# Mutating a minibinder against a Vibrio BON domain-containing protein

The target is a BON domain-containing protein from Vibrio.

Target sequence: AAIGNKAPFKGKARVVASSYNGTVVLMGQAPTQDLINEFENKAREVKGVKNIHNQIKQKEPLSVTQISNDSWITTKVKSALLTDSELNGVKVKVITEDSDVFLFGYVTPEQSERATEIARNISGVKQVVKGFQSGDEKPLEVEEPEAANSE

Starting binder sequence: EEALELFVKILIDFTPEELQVLFDAAVAPGKNKEFAEEFKEDFKKDGPDGAADAISKFFAKNLDEDFFEKLIELAKNGADEEELLEFAKKYLQ

In silico complex, binder last:
């Protein structure tokens, strides 16, 4: 489950949460370490959370200019991943925060390395954080295919 | 059509804040064509050739306030990829 990015502290903190298959990444900015820890604790209380990666930084919220730059990076990374023939359409979620690119997905180790290399080579990317889960033999879909008869 | 699907798949990874920033840039007077050309040139440096042209053409169309406003609202309400794609297909056809 995603934790909303509503401004609970009137612009003093900016927290974005993303989740994929039990892994939660907390991103953003907060004024104190105590508040950063509080956000992590609240995320840990959500049912179904397996792993938490807390990437919230102690600094001021990002400017509009930086958010615009992040969206540009997201576009470039996602486009490169979607059109790469070796990834063969595997789903990779891309979140960019302060020029750091976060990658999520249920992929093989080979796909993980390929996606990371692609993202790392996109201009403007400072680093790539991998949130991938390994490609075990378990089913890739985590929900019943109730849409199978409606599409 | 391929450009539309690619565009939607990119947009679903945007946060509402990122969508709002994109919207503000896209509706600035005279900026939509400039934005599209900058994207095309920058994308050609890092991405596949055919996709850059298709996405650039999509941005060069005059995407209006109504499209982005509805897209942002869908994202805020937790719309999934399929819902966003269906919205975009209906709106742009």
């Amino acid at each position: 489950a995603a934790i909303g990015n509503k401004a609970p502290f009137k612009g003093k903190a900016r927290v974005v949460a993303s989740s994929y298959n039990g892994t939660v990444v907390l991103m953003g900015q907060a004024p104190t370490q105590d508040l950063i820890n509080e956000f992590e604790n609240k995320a840990r209380e959500v049912k179904g959370v397996k792993n938490i990666h807390n990437q919230i930084k102690q600094k001021e919220p990002l400017s509009v200019t930086q958010i615009s730059n992040d969206s540009w990076i997201t576009t470039k990374v996602k486009s490169a991943l979607l059109t790469d023939s070796e990834l063969n359409g595997v789903k990779v979620k891309v979140i960019t925060e302060d020029s750091d690119v976060f990658l999520f997905g249920y992929v093989t180790p080979e796909q993980s390395e390929r996606a990371t290399e692609i993202a790392r080579n996109i201009s403007g990317v400072k680093q790539v954080v991998k949130g991938f889960q390994s490609g075990d033999e378990k089913p890739l879909e985590v929900e019943e295919p109730e849409a199978a008869n409606s599409e | 059509e391929e450009a539309l699907e690619l565009f939607v798949k990119i947009l679903i990874d945007f946060t509402p804040e990122e969508l709002q920033v994109l919207f503000d840039a896209a509706v600035a007077p005279g900026k939509n064509k400039e934005f599209a050309e900058e994207f095309k040139e920058d994308f050609k440096k890092d991405g596949p050739d055919g996709a850059a042209d298709a996405i650039s053409k999509f941005f060069a169309k005059n995407l209006d306030e109504d499209f982005f406003e509805k897209l942002i609202e869908l994202a805020k309400n937790g719309a999934d990829e399929e819902e966003l794609l269906e919205f975009a297909k209906k709106y742009l056809q």

The structures and binding effects described here are all computed, so treat them as plausible estimates rather than measurements.

## 1. D13P, F39A

The first design makes the binder mutations D13P and F39A, and is disfavored by the calculation. Neither it nor the starting binder docks convincingly, so contacts cannot explain why, although proline may strain helix 1. The starting sequence remains the template, the best design so far.

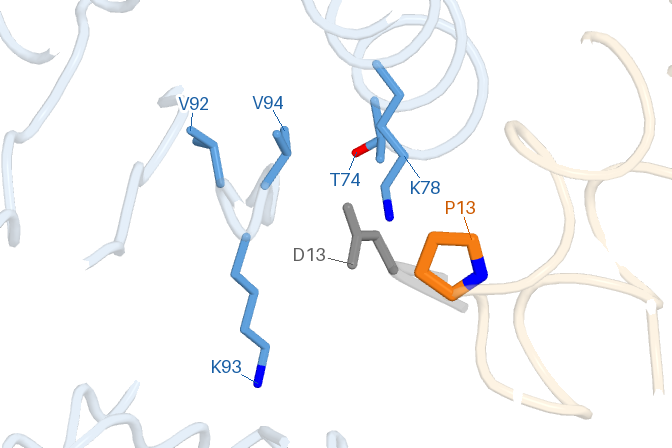
D13P, with the old side chain in gray, the new one in orange, and target residues including K78 and V94 in blue. In every panel, a dashed line is a polar contact in that particular model; only those that persist from model to model count as bonds in the text.

## 2. F14W, D46N

F14W enlarges a loop aromatic and D46N neutralizes an acid in helix 3, a pair that is expected to hurt. The binder's placement is still uncertain, leaving no dependable contacts to compare.

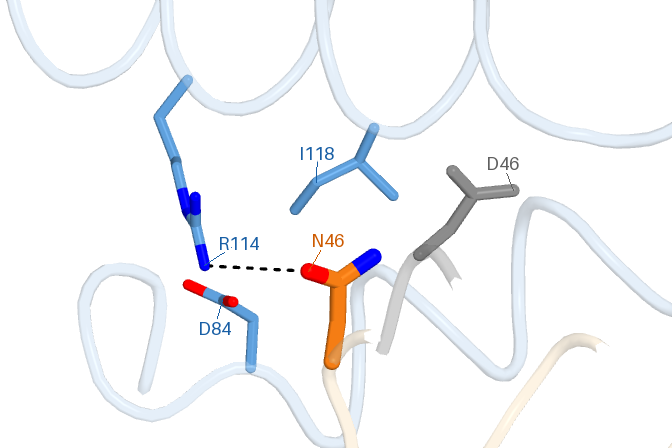
D46N with target D84, R114 and I118, the old binder superimposed on the new pose.

## 3. G47V, D49N

The calculation favors the loop mutations G47V and D49N. The binder now has a well-defined position, with V47 resting against K76, S79 and A80 on a target helix, while N49 makes no lasting contact. Valine may supply nonpolar surface and stiffness that glycine lacks, though either mutation could be responsible. This design becomes the template.

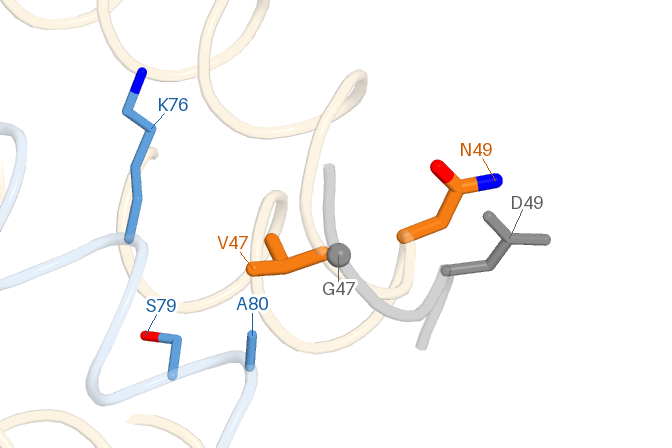
G47V and D49N with target K76, S79 and A80.

## 4. I10T, F39M, F68A

Together, I10T, F39M and F68A are expected to hurt. In the template, I10 lies against target T75, K78 and S79, and F39 against target W72 and T75, while F68 in helix 5 is off the interface. The mutant no longer docks reliably, perhaps because polar threonine and flexible methionine cover the target helix less well.

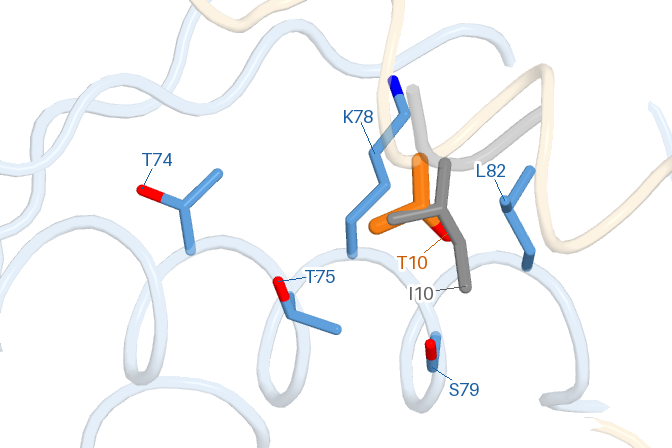
I10T with target residues including T75, K78 and S79.

## 5. F14L, V21A, F58W, E69N

This design combines F14L, V21A, F58W and E69N, and is disfavored. The template's F14 covers target S71 and T74, and its V21 meets target I67 and S68. Smaller side chains may leave gaps there, which would fit the mutant's uncertain placement. Binder F58 and E69 have no regular target partners, but could matter through the fold.

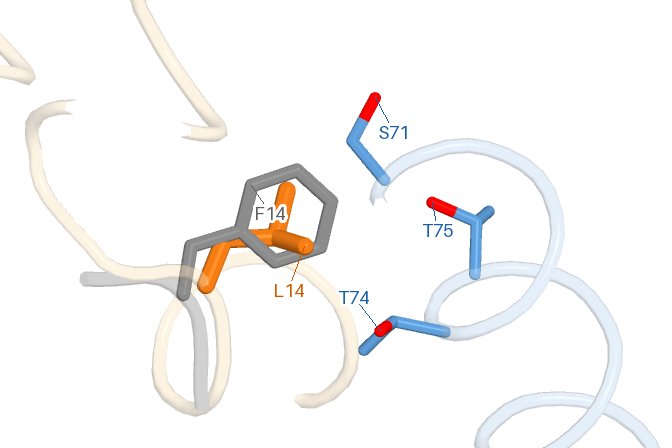
F14L with target S71, T74 and T75.

## 6. F14L, E17L, D46S

Combining F14L with E17L and D46S is expected to hurt badly. Binder E17, in helix 2, forms a salt bridge with target R14. Binder D46 forms another with target K76 and hydrogen-bonds to the side chain and backbone of target S123. Neither leucine nor serine can keep a salt bridge, which probably contributes to the loss of a defined binding mode.

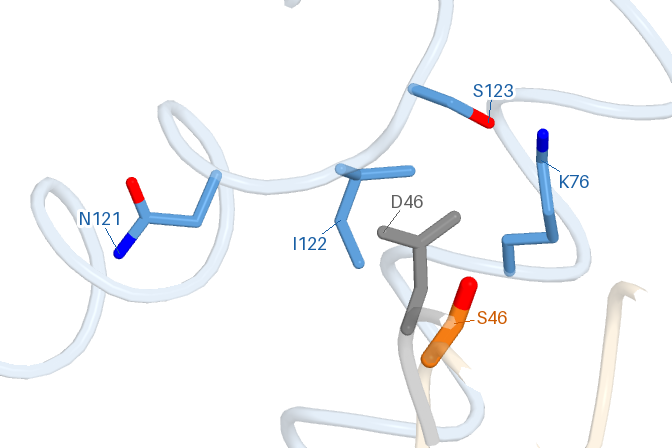
D46S with target K76, N121, I122 and S123.

## 7. E38Q, K45R, P48A

E38Q and K45R in helix 3, with P48A in the following loop, are disfavored by the calculation. Beforehand, E38 touches target W72, P48 touches target T83, and K45 has no consistent partner. Afterward the docking is unreliable. The contacts single out no cause, though removing proline may loosen the loop carrying V47.

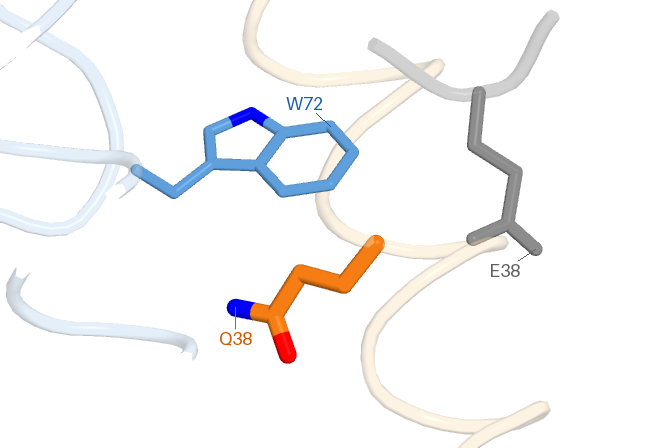
E38Q with target W72, the variant superimposed on the earlier design's pose.

## 8. V21W, F39L

The pair V21W and F39L is expected to hurt. The template's contacts give way to an uncertain placement. Tryptophan may be too bulky for valine's place beside target I67 and S68, while leucine offers target W72 no aromatic ring. Read alongside design 5, this suggests that binder position 21 needs a close fit.

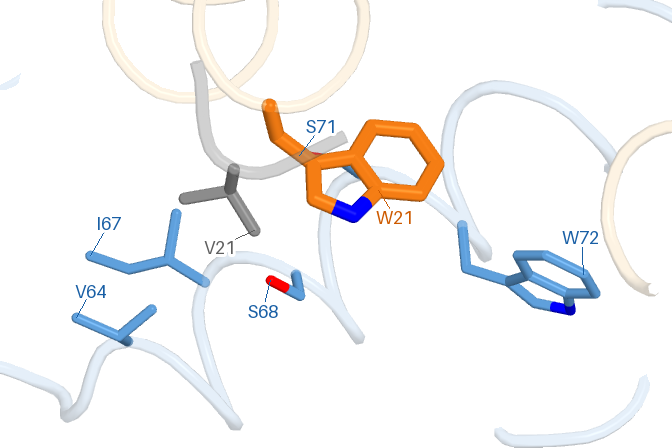
V21W with target residues including V64, I67 and S68.

## 9. F14Y, F35G, D46L, P48S

The calculation disfavors the set F14Y, F35G, D46L and P48S. Each alters a contacting residue, and no clear binding mode remains. Glycine removes the ring that meets target W72 and may weaken helix 3. Leucine cannot reproduce aspartate's polar bonds to target K76 and S123. Design 3 is still the template.

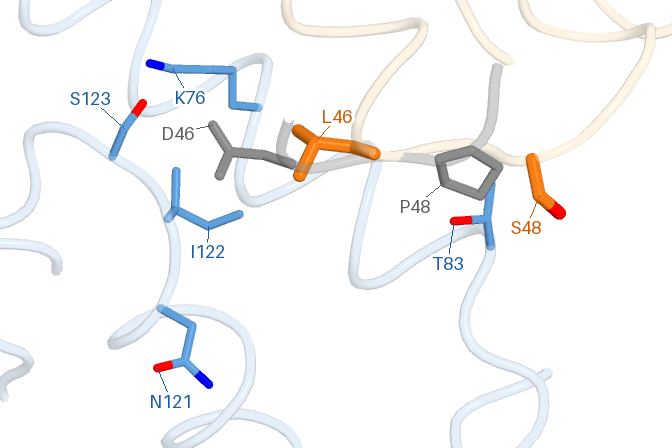
D46L and P48S with target residues including K76, T83 and S123.

## 10. E1S, K9E, E18Q, A25M

E1S, K9E, E18Q and A25M are jointly expected to help. Where E18 meets only target S71, Q18 also reaches I67 and D70 and hydrogen-bonds to the backbone of T96. A neutral amide plausibly suits the target's acidic D70 better than a carboxylate does, though its effect is not isolated.

Binder E9 keeps lysine's contact with target L82, M25 grazes target S68, and S1 stays off the interface. Binder I10 and F39 lose touch with target S79 and T75, respectively. All four mutations enter the template.

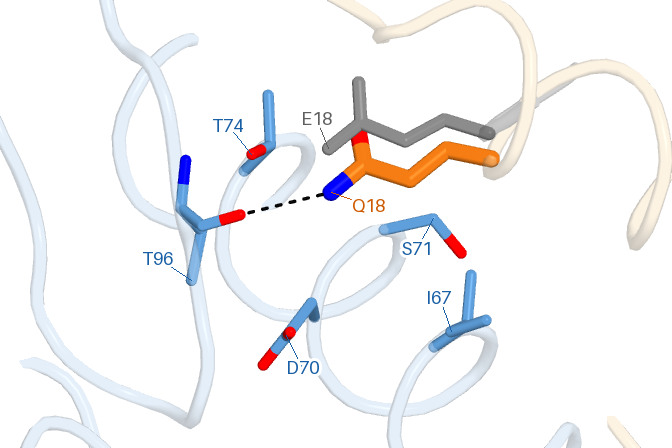
E18Q with target residues including I67, D70 and T96.

## 11. L22N, M25R, F35L

With L22N, M25R and F35L, predicted binding is essentially unchanged. In helix 2, N22 and R25 turn glancing contacts into hydrogen bonds with target S71 and S68, respectively, while L35 loses phenylalanine's contact with target W72. The gains and the loss may cancel, and the mutations are not kept.

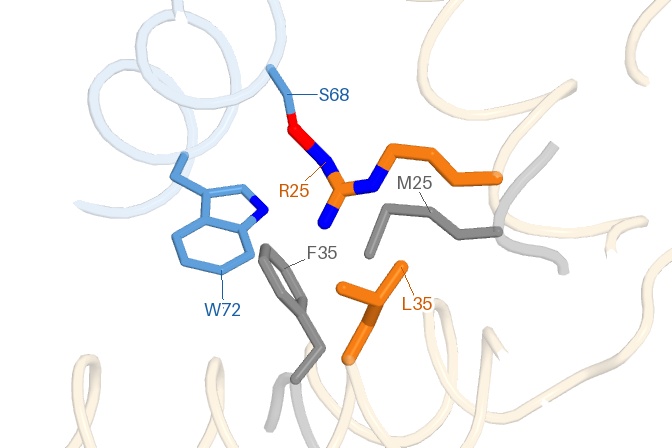
M25R and F35L with target S68 and W72.

## 12. I10Q, F14I, F43E

A design carrying I10Q, F14I and F43E is strongly disfavored. In the template, these positions line the target helix: I10 at T75 and K78, F14 at S71 and T74, and F43 at W72, T75 and K76. The mutant has no dependable placement, probably because an amide and a charge are costly to bury in this nonpolar patch.

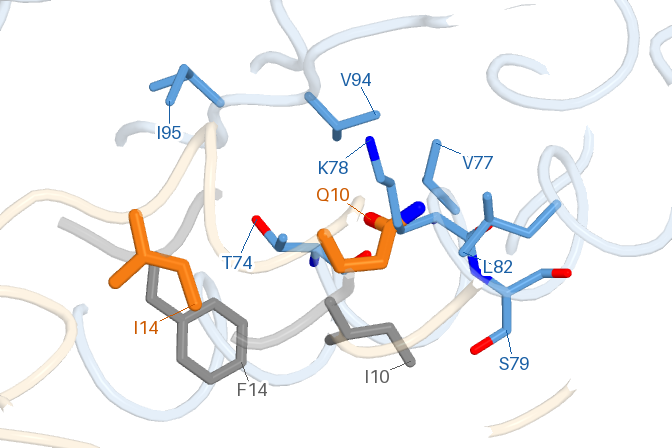
I10Q and F14I with target residues including T74, K78 and S79, the variant superimposed on the earlier design's pose.

## 13. L6I, S56F, A60V

L6I, S56F and A60V are expected to help greatly. In helix 4, F56 reaches target W72, which serine did not, joining binder F35, F39 and F43 around that ring. I6 keeps leucine's contact with target L82, and V60 stays out of contact. Binder Q18 and F43 slip away from target S71 and K76, respectively.

Fuller enclosure of the tryptophan is a likely explanation, but the other mutations may contribute. All three join the template.

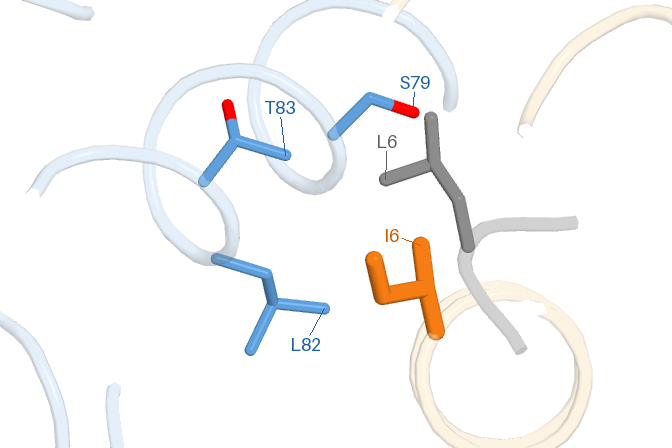
L6I with target S79, L82 and T83.

## 14. D13F, F14W, F39W

The calculation strongly disfavors D13F, F14W and F39W. The template's D13 makes a salt bridge with target K78 and a hydrogen bond to the backbone of target V94, both impossible for a phenylalanine side chain. The tryptophans may also crowd target S71, T74 and W72. The binder no longer settles into a clear position.

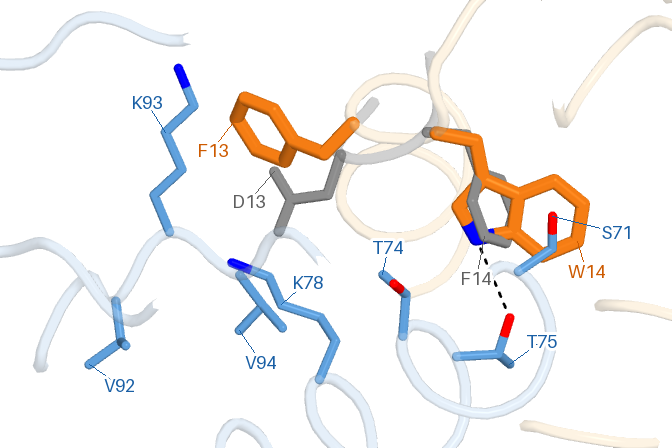
D13F and F14W with target residues including T74, K78 and V94.

## 15. V21P, F58W

V21P with F58W is expected to hurt substantially. Valine spans target V64, I67 and S68, whereas proline retains only S68 and may distort helix 2. W58 stays off the interface. Despite some new contacts elsewhere, binder E9, F35 and F59 part from target L82, W72 and T75, respectively, suggesting a broader shift.

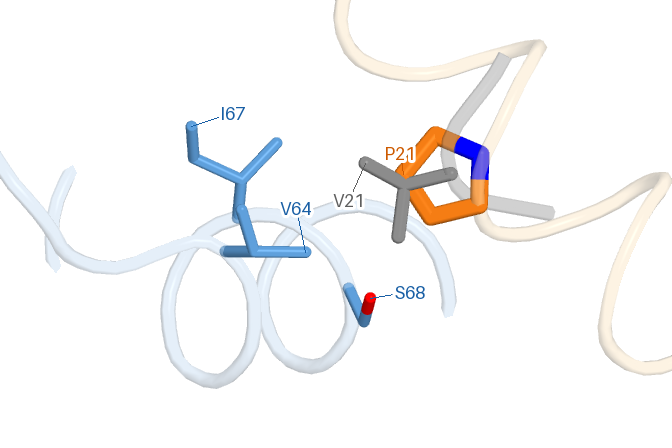
V21P with target V64, I67 and S68.

## 16. E2R, V21P, I55F

Here V21P accompanies E2R and I55F, and the design is heavily disfavored. R2 gains a hydrogen bond to the backbone of target L82, and F55 leans on target T75 where isoleucine brushed S79 and T83. However, P21 again keeps only target S68, and binder E81 loses its salt bridge with target K93. Proline is the common suspect in this design and the previous one, though it is never tested alone.

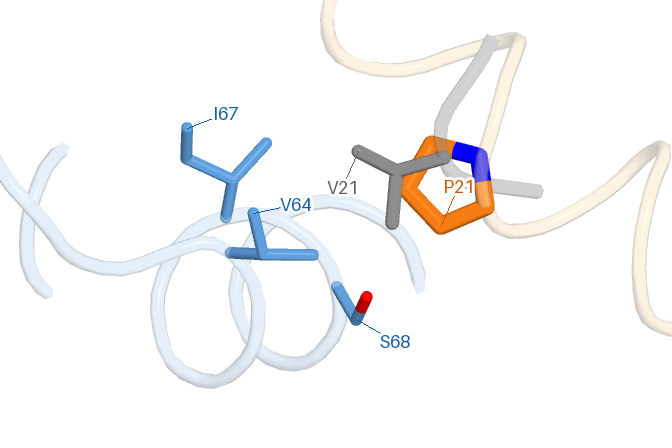
V21P in this design, with target V64, I67 and S68.

## What this target wants from a binder

Design 13 is the best overall, strongly favored over the start and with a confidently predicted interface. It carries E1S, L6I, K9E, E18Q, A25M, G47V, D49N, S56F and A60V.

Final binder sequence: SEALEIFVEILIDFTPEQLQVLFDMAVAPGKNKEFAEEFKEDFKKDVPNGAADAIFKFFVKNLDEDFFEKLIELAKNGADEEELLEFAKKYLQ

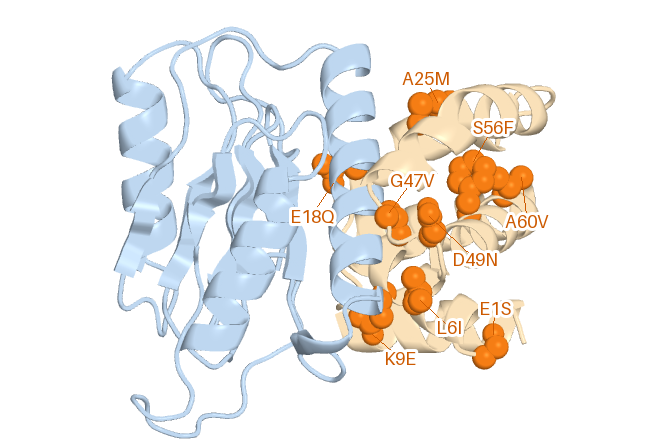
The final complex, with the target in pale blue, the binder in pale orange, and side chains that differ from the start as orange spheres.

The predictions favor a nonpolar face laid along the target's helical surface. Binder phenylalanines at 35, 39, 43 and 56 surround target W72, although F35 appears replaceable alongside other changes. Binder F14 and F59 cover the neighboring serine and threonines, while compact, branched I6, I10, V21 and V47 extend the contact from target V64 to L82.

Around that face, they favor acids opposite the target's basic residues: binder D13 with K78, E17 with R14, D42 and D46 with K76, and E81 with K93. A neutral amide at binder position 18 appears to suit the backbone of target T96.

Designs that remove the acids at 13, 17 or 46, make 10 or 43 polar, or replace F14, F39 or V21 are disfavored, as are those with proline at the helical positions 13 and 21. Because the mutations come in groups, each preference is an inference, but the predictions point toward snug fit and matched charges over bulk alone.